# Reading an antibody interface with 4a-hydroxytetrahydrobiopterin dehydratase

The target, 4a-hydroxytetrahydrobiopterin dehydratase: MPGATKLTTQQVATMIASRTPKWTQVGAAEKISRNFKFRNFNEAFGFMTRVALYAEKADHHPNWYNVYNKVDVELSTHDAGGVTEKDFSLAEKMDKIAETMGQ

The starting binder, an antibody Fv: VH: QVQLVQSGAEVKKPGASVKVSCKASGYTFTSYKMHWVRQAPGQGLEWMGYIKPKSGDTKYNEKFRGKATMTSDTSASTAYMELSSLRSDDTAVYYCARFNWMIMGLDYWGQGTTVTVSS VL: DIVMTQSPSTLSASVGDRVTITCKASQDILDELAWYQQKPGKAPKLLISDADKLASGVPSRFSGSGSGTEFTLTISSLQPDDFATYFCQQLFLDPWTFGQGTKLEIK

This is the structural model for those sequences.
Amino acid sequence: MPGATKLTTQQVATMIASRTPKWTQVGAAEKISRNFKFRNFNEAFGFMTRVALYAEKADHHPNWYNVYNKVDVELSTHDAGGVTEKDFSLAEKMDKIAETMGQ
Amino acid sequence: QVQLVQSGAEVKKPGASVKVSCKASGYTFTSYKMHWVRQAPGQGLEWMGYIKPKSGDTKYNEKFRGKATMTSDTSASTAYMELSSLRSDDTAVYYCARFNWMIMGLDYWGQGTTVTVSS
Amino acid sequence: DIVMTQSPSTLSASVGDRVTITCKASQDILDELAWYQQKPGKAPKLLISDADKLASGVPSRFSGSGSGTEFTLTISSLQPDDFATYFCQQLFLDPWTFGQGTKLEIK
């Protein structure tokens, strides 16, 4: 599947540096993660609903956890057993949406 | 080369049905949603919905609920759209188009299938 | 439904001109907008996605800009091949909707 090939640890590090520098590699290319913090629950939920619209179009959904103003996100591609291009495309969009909300 | 080749033009009477095919080549058919878009004579473009070829899941523009049925055959790399209970206002060119999730756009289109409904 | 309104509906121009086509959304669609070119009897062709990202193989004289509710497509130096109808499309909310089209004609 195009864009679903697992990246190496080195490739993930390179893509973080160039595309999503606020994200962290978890394990050996197992996941990428970022924790978001918003002003209040309404903004955190608004962020999640914006991301959900994109995720459904991309057919790729985050593993995330929300308490009040915090949204903790882990991205991985289950069928590939680790991080793929799909995870970085979604991470970039999450970063862009958060920026429009002052994060 | 990505290519979408649609079935030929159809002339139908009111009340009939038509099934339009869209054969994909040059890419992994199951990796991309297939959308359908119509264009009535002298009119703009209308989004009709999509099918996910891998799962068979569909989403329809509510305007076409009950009118259009989208299916696919993964072994033939072919998407289908059936229009039922045809009326004269169903006369249009019908396009299949691949949705590319990496760029967020309909990047390849079939040549279109003209469906003419006349009494 | 989100209404996409293009202006002008028809535009006459000469080879070498700089032309601008505007697309206005009835509500905020972030940057979830694409531009398509359609020649008579042919399928639409993707030019721009995400408001300003040039599609593969599209000449650099084409550019897009905008966010929120107002978007523009610009052709910096019009070529004979560019006479066509142009459509914008929002991909923000279902149902996806297109502008009514802008016909670019030779003057």
């Amino acid at each position: 599947m195009p864009g679903a090939t697992k990246l190496t640890t080195q490739q993930v590090a390179t893509m973080i540096a160039s595309r999503t520098p606020k994200w962290t590699q978890v394990g050996a290319a197992e996941k990428i993660s970022r924790n978001f913090k918003f002003r209040n629950f309404n903004e955190a939920f608004g962020f999640m609903t914006r991301v959900a619209l994109y995720a459904e179009k991309a057919d790729h959904h985050p593993n995330w956890y929300n308490v009040y103003n915090k949204v903790d996100v882990e991205l991985s591609t289950h069928d590939a057993g680790g991080v793929t291009e799909k995870d970085f495309s979604l991470a970039e969009k999450m970063d862009k949406i958060a920026e429009t909300m002052g994060q | 080369q990505v290519q979408l080749v649609q079935s030929g033009a159809e002339v139908k009477k009111p009340g009939a049905s038509v099934k339009v095919s869209c054969k994909a080549s040059g890419y992994t058919f199951t990796s991309y949603k297939m959308h359908w878009v119509r264009q009535a004579p002298g009119q703009g473009l209308e989004w009709m919905g999509y099918i996910k070829p891998k799962s068979g899941d569909t989403k329809y523009n509510e305007k076409f609920r009950g009118k259009a049925t989208m299916t696919s055959d993964t072994s033939a790399s072919t998407a289908y759209m059936e229009l039922s209970s045809l009326r004269s206002d169903d006369t249009a060119v019908y396009y299949c188009a691949r949705f590319n999730w990496m760029i967020m756009g309909l990047d390849y289109w079939g040549q279109g299938t003209t469906v003419t409904v006349s009494s | 439904d989100i209404v996409m309104t293009q202006s002008p509906s028809t535009l006459s121009a000469s080879v070498g001109d700089r032309v601008t086509i505007t697309c206005k959304a009835s509500q905020d669609i972030l940057d979830e907008l694409a531009w398509y070119q359609q020649k008579p009897g042919k399928a639409p062709k993707l030019l721009i996605s995400d408001a300003d990202k040039l599609a593969s193989g599209v000449p650099s004289r084409f550019s897009g800009s905008g966010s929120g509710t107002e978007f523009t497509l610009t052709i910096s130096s019009l070529q004979p091949d560019d006479f066509a109808t142009y459509f914008c499309q929002q991909l923000f909310l279902d149902p996806w909707t297109f502008g009514q089209g802008t016909k670019l004609e030779i003057k």

The site is mostly helical. One stretch of the target presents R50, L53, Y54, E56, K57 and A58, followed by D59 in a loop. Further helical surface contributes E85, K86, K93, K96, I97 and T100, and the N-terminal loop adds M1, P2 and G3.

Binder residues are marked heavy or light, and numbering runs sequentially along each chain rather than by an antibody scheme. Each step mutates the parent, meaning the best design so far. All structures and outcomes here come from computation, and none has been measured.

## The charged contacts of CDR-L1 and CDR-H2

Step 1 makes light E32Y in CDR-L1, which is predicted to be harmful. In the parent, the glutamate forms salt bridges with target K57 and K93. Tyrosine is larger and has no negative charge to offer these lysines. Losing the charge is a plausible cause, but the variant cannot be placed reliably on the target, so its contacts are unknown. The glutamate stays.

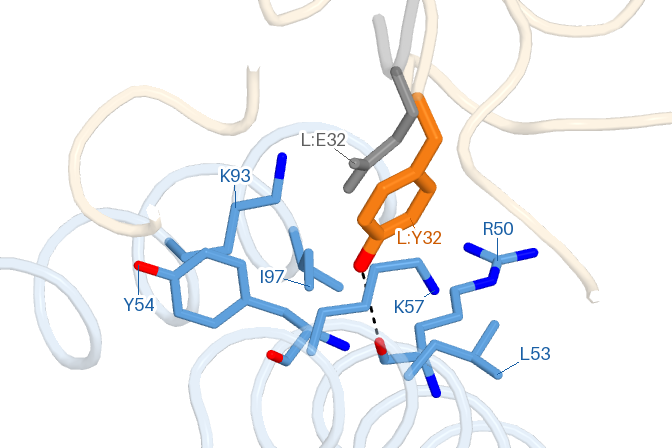
Light E32Y near target L53, K57 and K93, with the old side chain in gray, the new one in orange and target residues in blue. Each close-up shows one of several predicted models, with close polar atoms joined by dashes; only those that persist from model to model count as bonds in the text.

Step 2, heavy K52Y in CDR-H2, is inferior by the score. Here the binder supplies the positive charge, pairing its lysine with target D59. A neutral ring cannot make that salt bridge, though the modelled complex is again too uncertain to show what happens instead. The parent is unchanged.

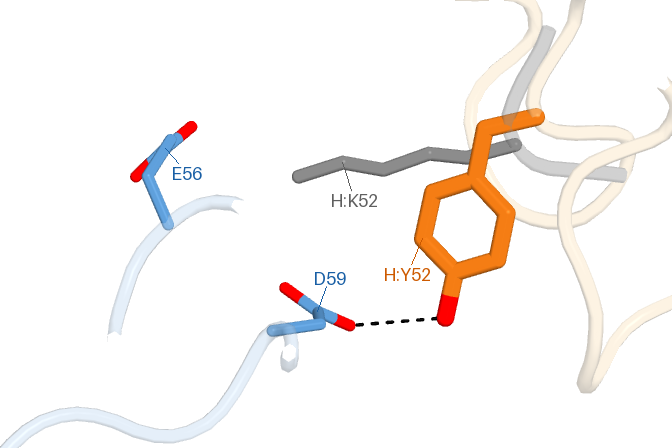
Heavy K52Y beside target E56 and D59.

## CDR-H1, the helix end and the N-terminus

In step 3, heavy K33R in CDR-H1 is expected to help. The lysine hydrogen-bonds to the backbone of target E56 and K57. Arginine keeps the bond to E56, lies against K57 and adds a salt bridge to D59. Nearby, heavy F99 comes to rest on target K57, and heavy W101 on target A58. Arginine's broad, flat tip can donate hydrogen bonds in several directions, which probably suits a helix end where backbone carbonyls sit beside an acid. This variant becomes the parent.

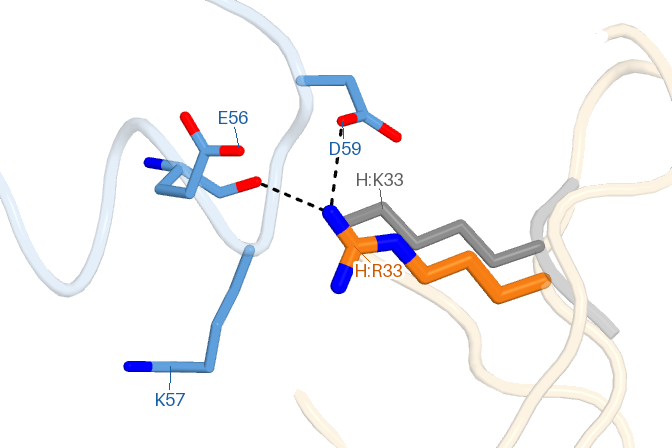
Heavy K33R with target E56, K57 and D59.

Step 4 introduces heavy S31W in the same loop and is superior by the score. Serine only grazes target M1, whereas tryptophan lies against both M1 and P2. Methionine and proline offer nonpolar surfaces that sit well on an aromatic face, so the gain likely comes from covering them. The mutation is carried forward.

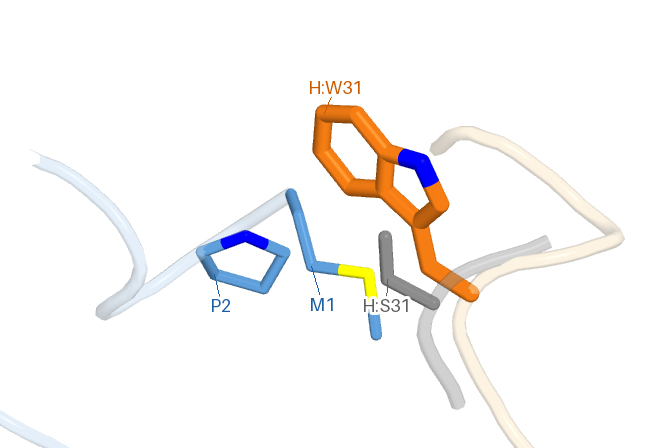
Heavy S31W next to target M1 and P2.

## CDR-L3 and the heavy loops around target K57

Step 5 combines light L91N/F92Y in CDR-L3, and the pair is predicted to be helpful. Light residue 91 already hydrogen-bonds to target K57 through its backbone, and asparagine adds a bond from its side chain. At light 92, either ring rests against target L53. An amide oxygen is a more natural neighbour for a lysine's charge than leucine is, which may explain the gain, but the step cannot divide the credit. Both mutations join the parent.

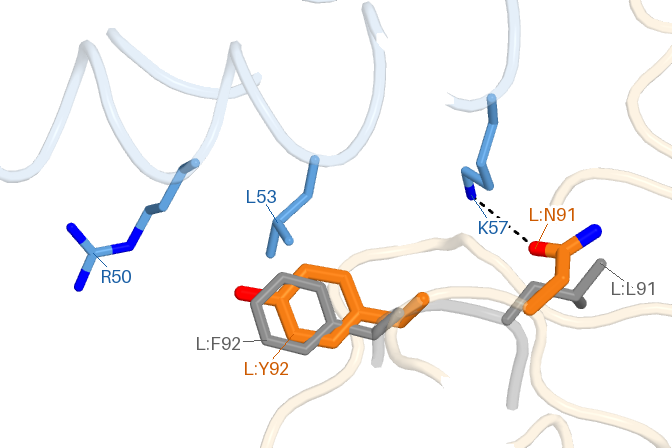
Light L91N/F92Y with target R50, L53 and K57.

Heavy R33K/F99V, step 6, is expected to hurt badly. With lysine at heavy 33, the salt bridge to target D59 disappears and the backbone bond moves from target E56 to K57. In CDR-H3, heavy F99 only brushes K57 in this parent, and valine makes no lasting contact. Heavy M102 also shifts from target P2 to E85. Step 3 suggests that losing arginine is part of the cost, and the smaller valine may support the loop less well. Neither mutation is kept.

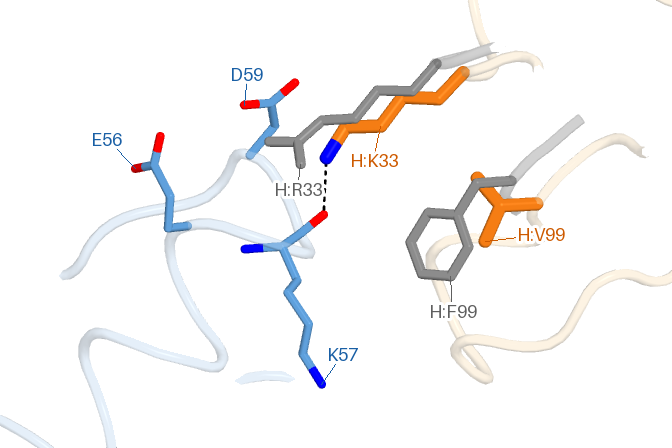
Heavy R33K/F99V near target E56, K57 and D59.

## Across CDR-H1, CDR-L1 and CDR-H3

Step 7 tries heavy W31L, which is inferior by the score. Leucine still meets target M1 but loses the tryptophan's contact with P2. Being hydrophobic appears to be insufficient here without the breadth to span both residues. The parent keeps its tryptophan.

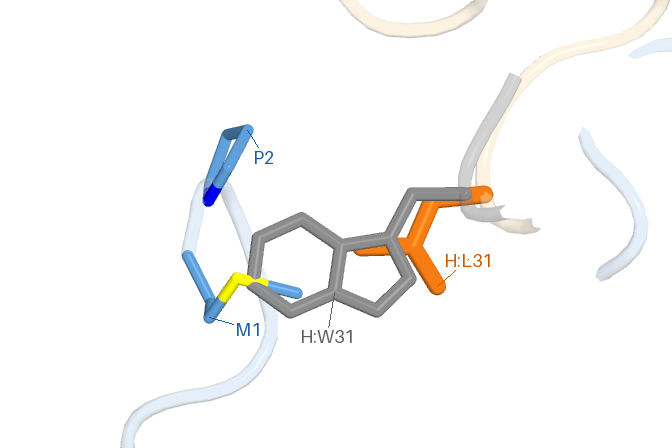
Heavy W31L beside target M1 and P2.

In step 8, light D31L in CDR-L1 is predicted to be very harmful. The aspartate forms salt bridges with target K93 and K96, while leucine merely leans on K96. Light D50 and D52 take up pairing with K93 and K96 respectively, but light L30 loses its packing against target I97, and light E32 its packing against K93. The substitute salt bridges apparently do not make up for a well-placed acid and a closely seated loop. The mutation is dropped.

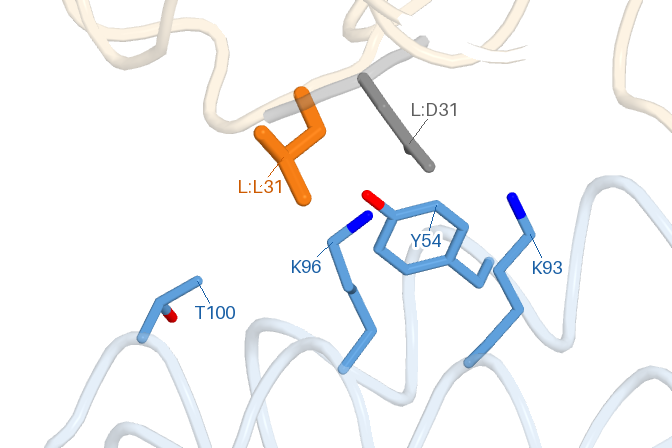
Light D31L with target Y54, K93, K96 and T100.

Step 9, heavy R33K/F99L, is far inferior by the score. The lysine bonds to the backbone of target E56 and K57 but lacks arginine's salt bridge to D59. Leucine, like the phenylalanine before it, only skims K57. Elsewhere, heavy W101 gains a backbone hydrogen bond to target Y54, and both it and heavy M102 meet target E85. Heavy M102 leaves target P2, and light L30 leaves target I97. As in step 6, the arginine and the ring go together, so their shares of the loss are unresolved. The parent retains both.

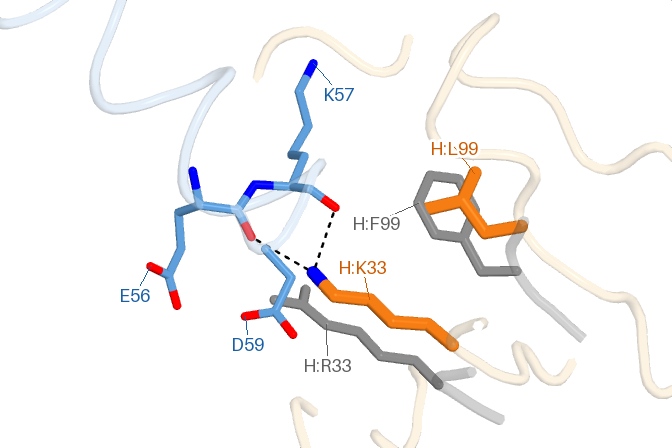
Heavy R33K/F99L alongside target E56, K57 and D59.

Step 10 restores the starting residue with heavy W31S and is expected to hurt. The packing against target M1 and P2 is lost, and serine finds no stable contact in its place. This agrees with step 4 and suggests that the large ring still matters after the CDR-L3 changes. Tryptophan remains.

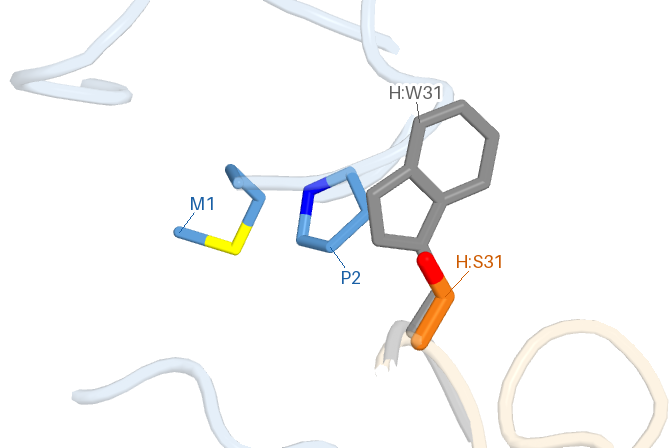
Heavy W31S near target M1 and P2.

## The CDR3 loops against the helices

Light N91Q, in step 11, is predicted to be harmful. The backbone hydrogen bond to target K57 survives, but the side-chain bond does not. Glutamine carries the same amide as asparagine on an arm one methylene longer, so the likely problem is where that group lands. Asparagine is retained.

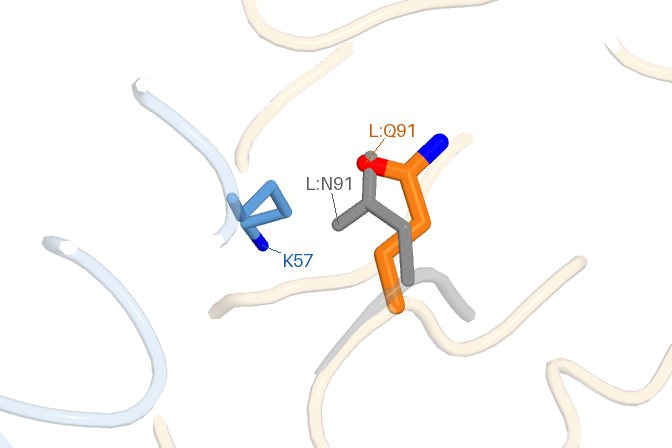
Light N91Q beside target K57.

Step 12 makes heavy M104L in CDR-H3 and is inferior by the score. Methionine lies across target Y54, K57 and A58, whereas leucine reaches Y54 and K57 but misses A58. New packing of heavy F99 on target K57 and heavy W101 on target P2 does not offset the change. A flexible, unbranched chain may follow this helical surface better than a branched one. The parent stands.

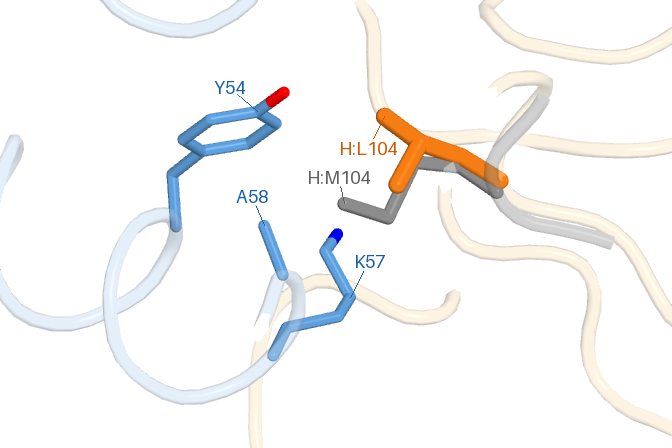
Heavy M104L with target Y54, K57 and A58.

Step 13, heavy W101D/light L93M, is expected to help greatly. In CDR-H3, the tryptophan rests against target A58 and K86, and aspartate replaces that packing with a salt bridge to K86. In CDR-L3, leucine sits against target L53, while methionine makes only glancing contact. Heavy F99 and light N91 both gain packing against target K57. Pairing with the charge of K86 is an attractive explanation, but neither mutation is tested alone, so the gain belongs to the pair. Both pass into the new parent.

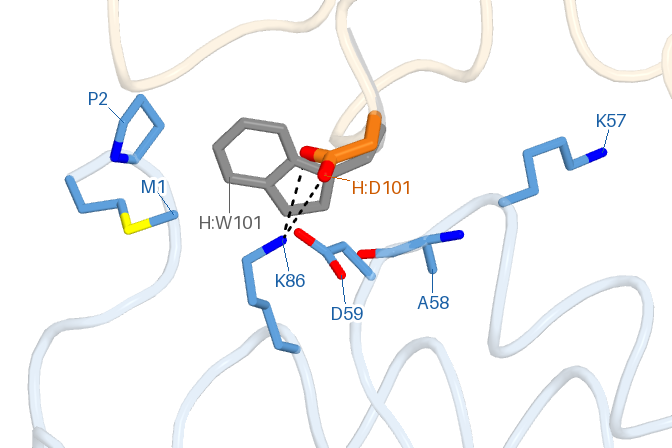
Heavy W101D among target residues including A58, D59 and K86.

In step 14, light Y92S is predicted to be harmless, leaving the design about level with the parent. The ring's contact with target L53 gives way to a hydrogen bond from serine to target R50. Light E32 also gains a salt bridge to R50, and light M93 settles onto L53. These contacts may compensate for the ring, suggesting that the position accepts different chemistries. With no clear gain, the parent keeps tyrosine.

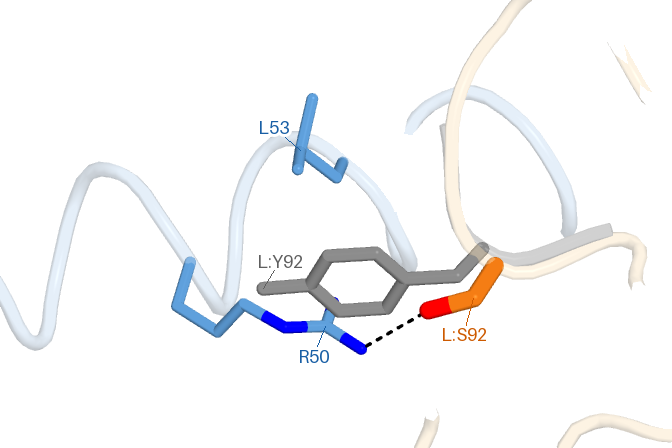
Light Y92S next to target R50 and L53.

## The CDR1 loops and their neighbours

Step 15 applies light E32Y to the current parent, where it is far inferior by the score. This time the model shows where tyrosine goes: it hydrogen-bonds to the backbone of target R50 and lies against L53, K57 and K93. The salt bridges to K57 and K93 are gone. Across the interface, heavy W31 trades target M1 for G3, heavy F99 leaves target K57, and heavy M102 leaves target P2. Read with step 1, this suggests that even extensive packing cannot replace an acid between these lysines. Glutamate stays.

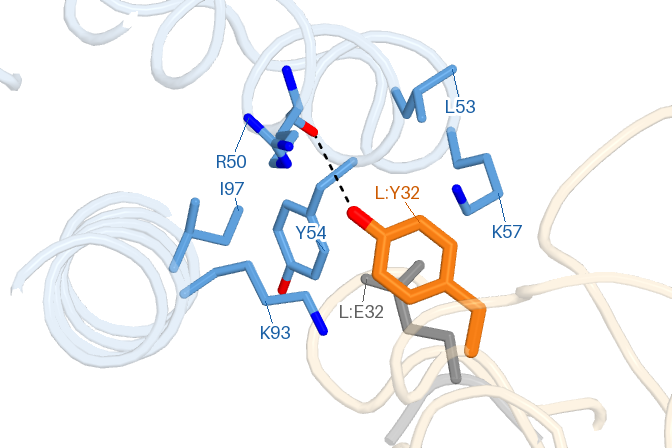
Light E32Y amid target R50, L53, K57 and K93.

Heavy R33F, step 16, is expected to hurt. In this parent, arginine bonds to the backbone of target E56, although its earlier salt bridge to D59 is no longer seen. Phenylalanine cannot donate that hydrogen bond and sets a nonpolar ring against the acidic D59, probably a poor exchange. Heavy F99 and light N91 also lose their packing against target K57. The mutation is not carried forward.

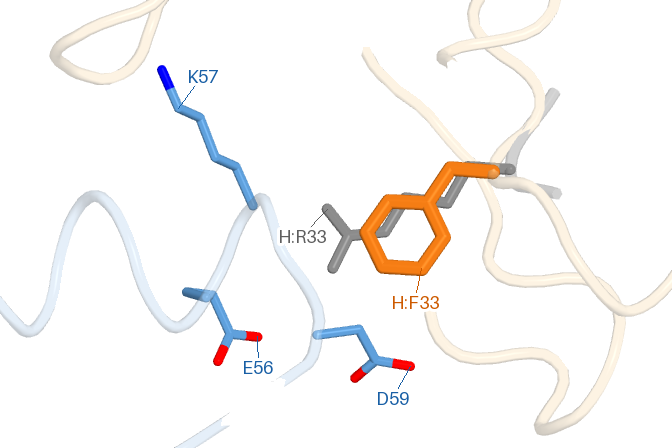
Heavy R33F near target E56, K57 and D59.

Step 17 brings heavy R33Y/light L30T, a combination predicted to be very harmful. Tyrosine preserves the bond to the backbone of target E56, and both hydrogen-bonds to D59 and rests against it. However, heavy K52 loses its salt bridge to D59. In CDR-L1, threonine exchanges leucine's nonpolar contact with target I97 for a hydrogen bond to K93. The lost charge pair, the lost packing or both could be responsible. The parent is unchanged.

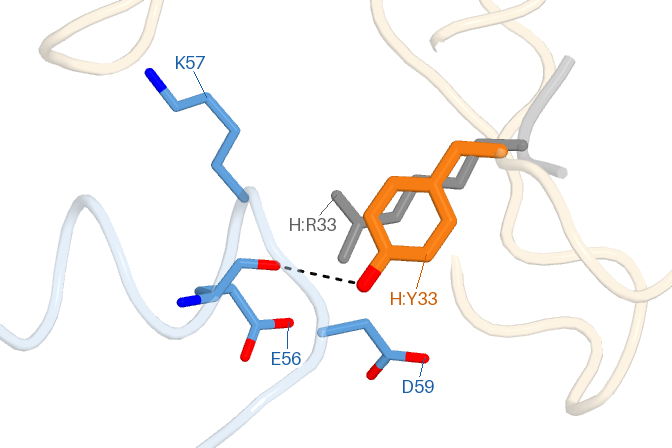
Heavy R33Y with target E56, K57 and D59.

In step 18, heavy W31Y/M104I is inferior by the score. Tyrosine still covers target M1 and P2, and isoleucine still meets target Y54, K57 and A58, so the direct contacts do not explain the result. Elsewhere, heavy R33 gains a bond to the backbone of target K57, while heavy D101 comes close to target D59. Repulsion between those acids may contribute. Neither mutation is adopted.

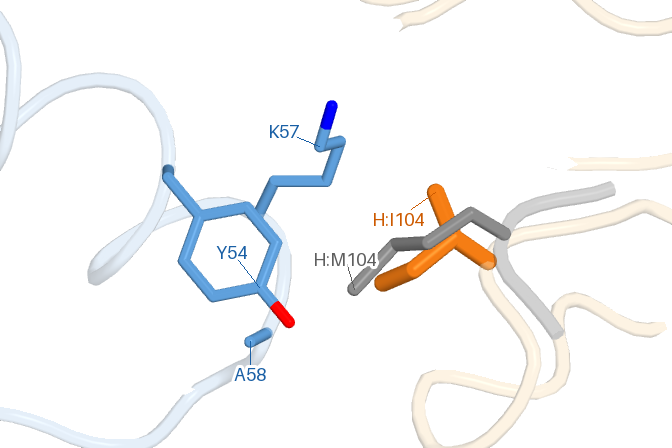
Heavy M104I beside target Y54, K57 and A58.

## The whole interface

The best design of the series is the parent formed at step 13: VH: QVQLVQSGAEVKKPGASVKVSCKASGYTFTWYRMHWVRQAPGQGLEWMGYIKPKSGDTKYNEKFRGKATMTSDTSASTAYMELSSLRSDDTAVYYCARFNDMIMGLDYWGQGTTVTVSS VL: DIVMTQSPSTLSASVGDRVTITCKASQDILDELAWYQQKPGKAPKLLISDADKLASGVPSRFSGSGSGTEFTLTISSLQPDDFATYFCQQNYMDPWTFGQGTKLEIK

It carries heavy S31W/K33R/W101D and light L91N/F92Y/L93M. It is far superior to the start by the score, and its interface is predicted with confidence.

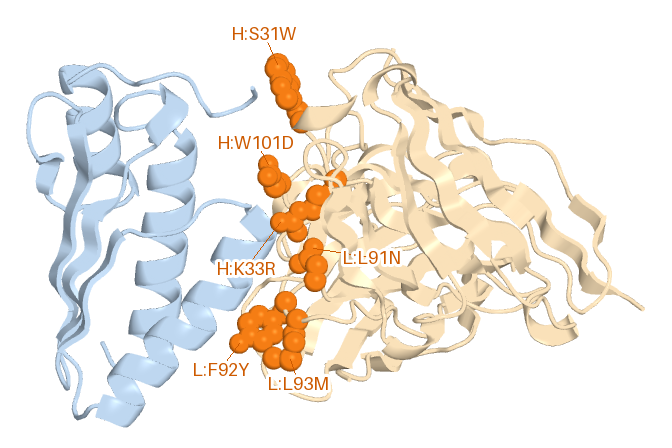
The whole final complex, with the target in pale blue, the binder in pale orange and the side chains that differ from the start as orange spheres.

The predictions favor a binder that meets this target's charges with opposite ones. They call for acids at light 31 and 32, facing target K57, K93 and K96, and for lysine at heavy 52, facing target E56 and D59. Aspartate at heavy 101, opposite target K86, fits the pattern, though its support comes only in combination with light M93.

Around target E56 and K57, the models prefer well-placed hydrogen bonds from arginine at heavy 33 and asparagine at light 91, with heavy F99 and light W96 lying against K57. Nonpolar surfaces are best served by a broad tryptophan at heavy 31, over target M1 and P2, and a flexible methionine at heavy 104, along target Y54, K57 and A58. Light L30 covers target I97, though it is never varied alone. Light 92 is more forgiving and accepts tyrosine or serine.

The predictions argue against replacing the charged residues at light 31, light 32, heavy 33 or heavy 52 with the aromatic or aliphatic groups tried here. They also disfavor shrinking heavy 31, or giving up heavy R33 and F99 together. Even conservative mutations such as light N91Q and heavy M104L are expected to weaken binding, so a side chain's length and shape deserve as much attention as its chemical class.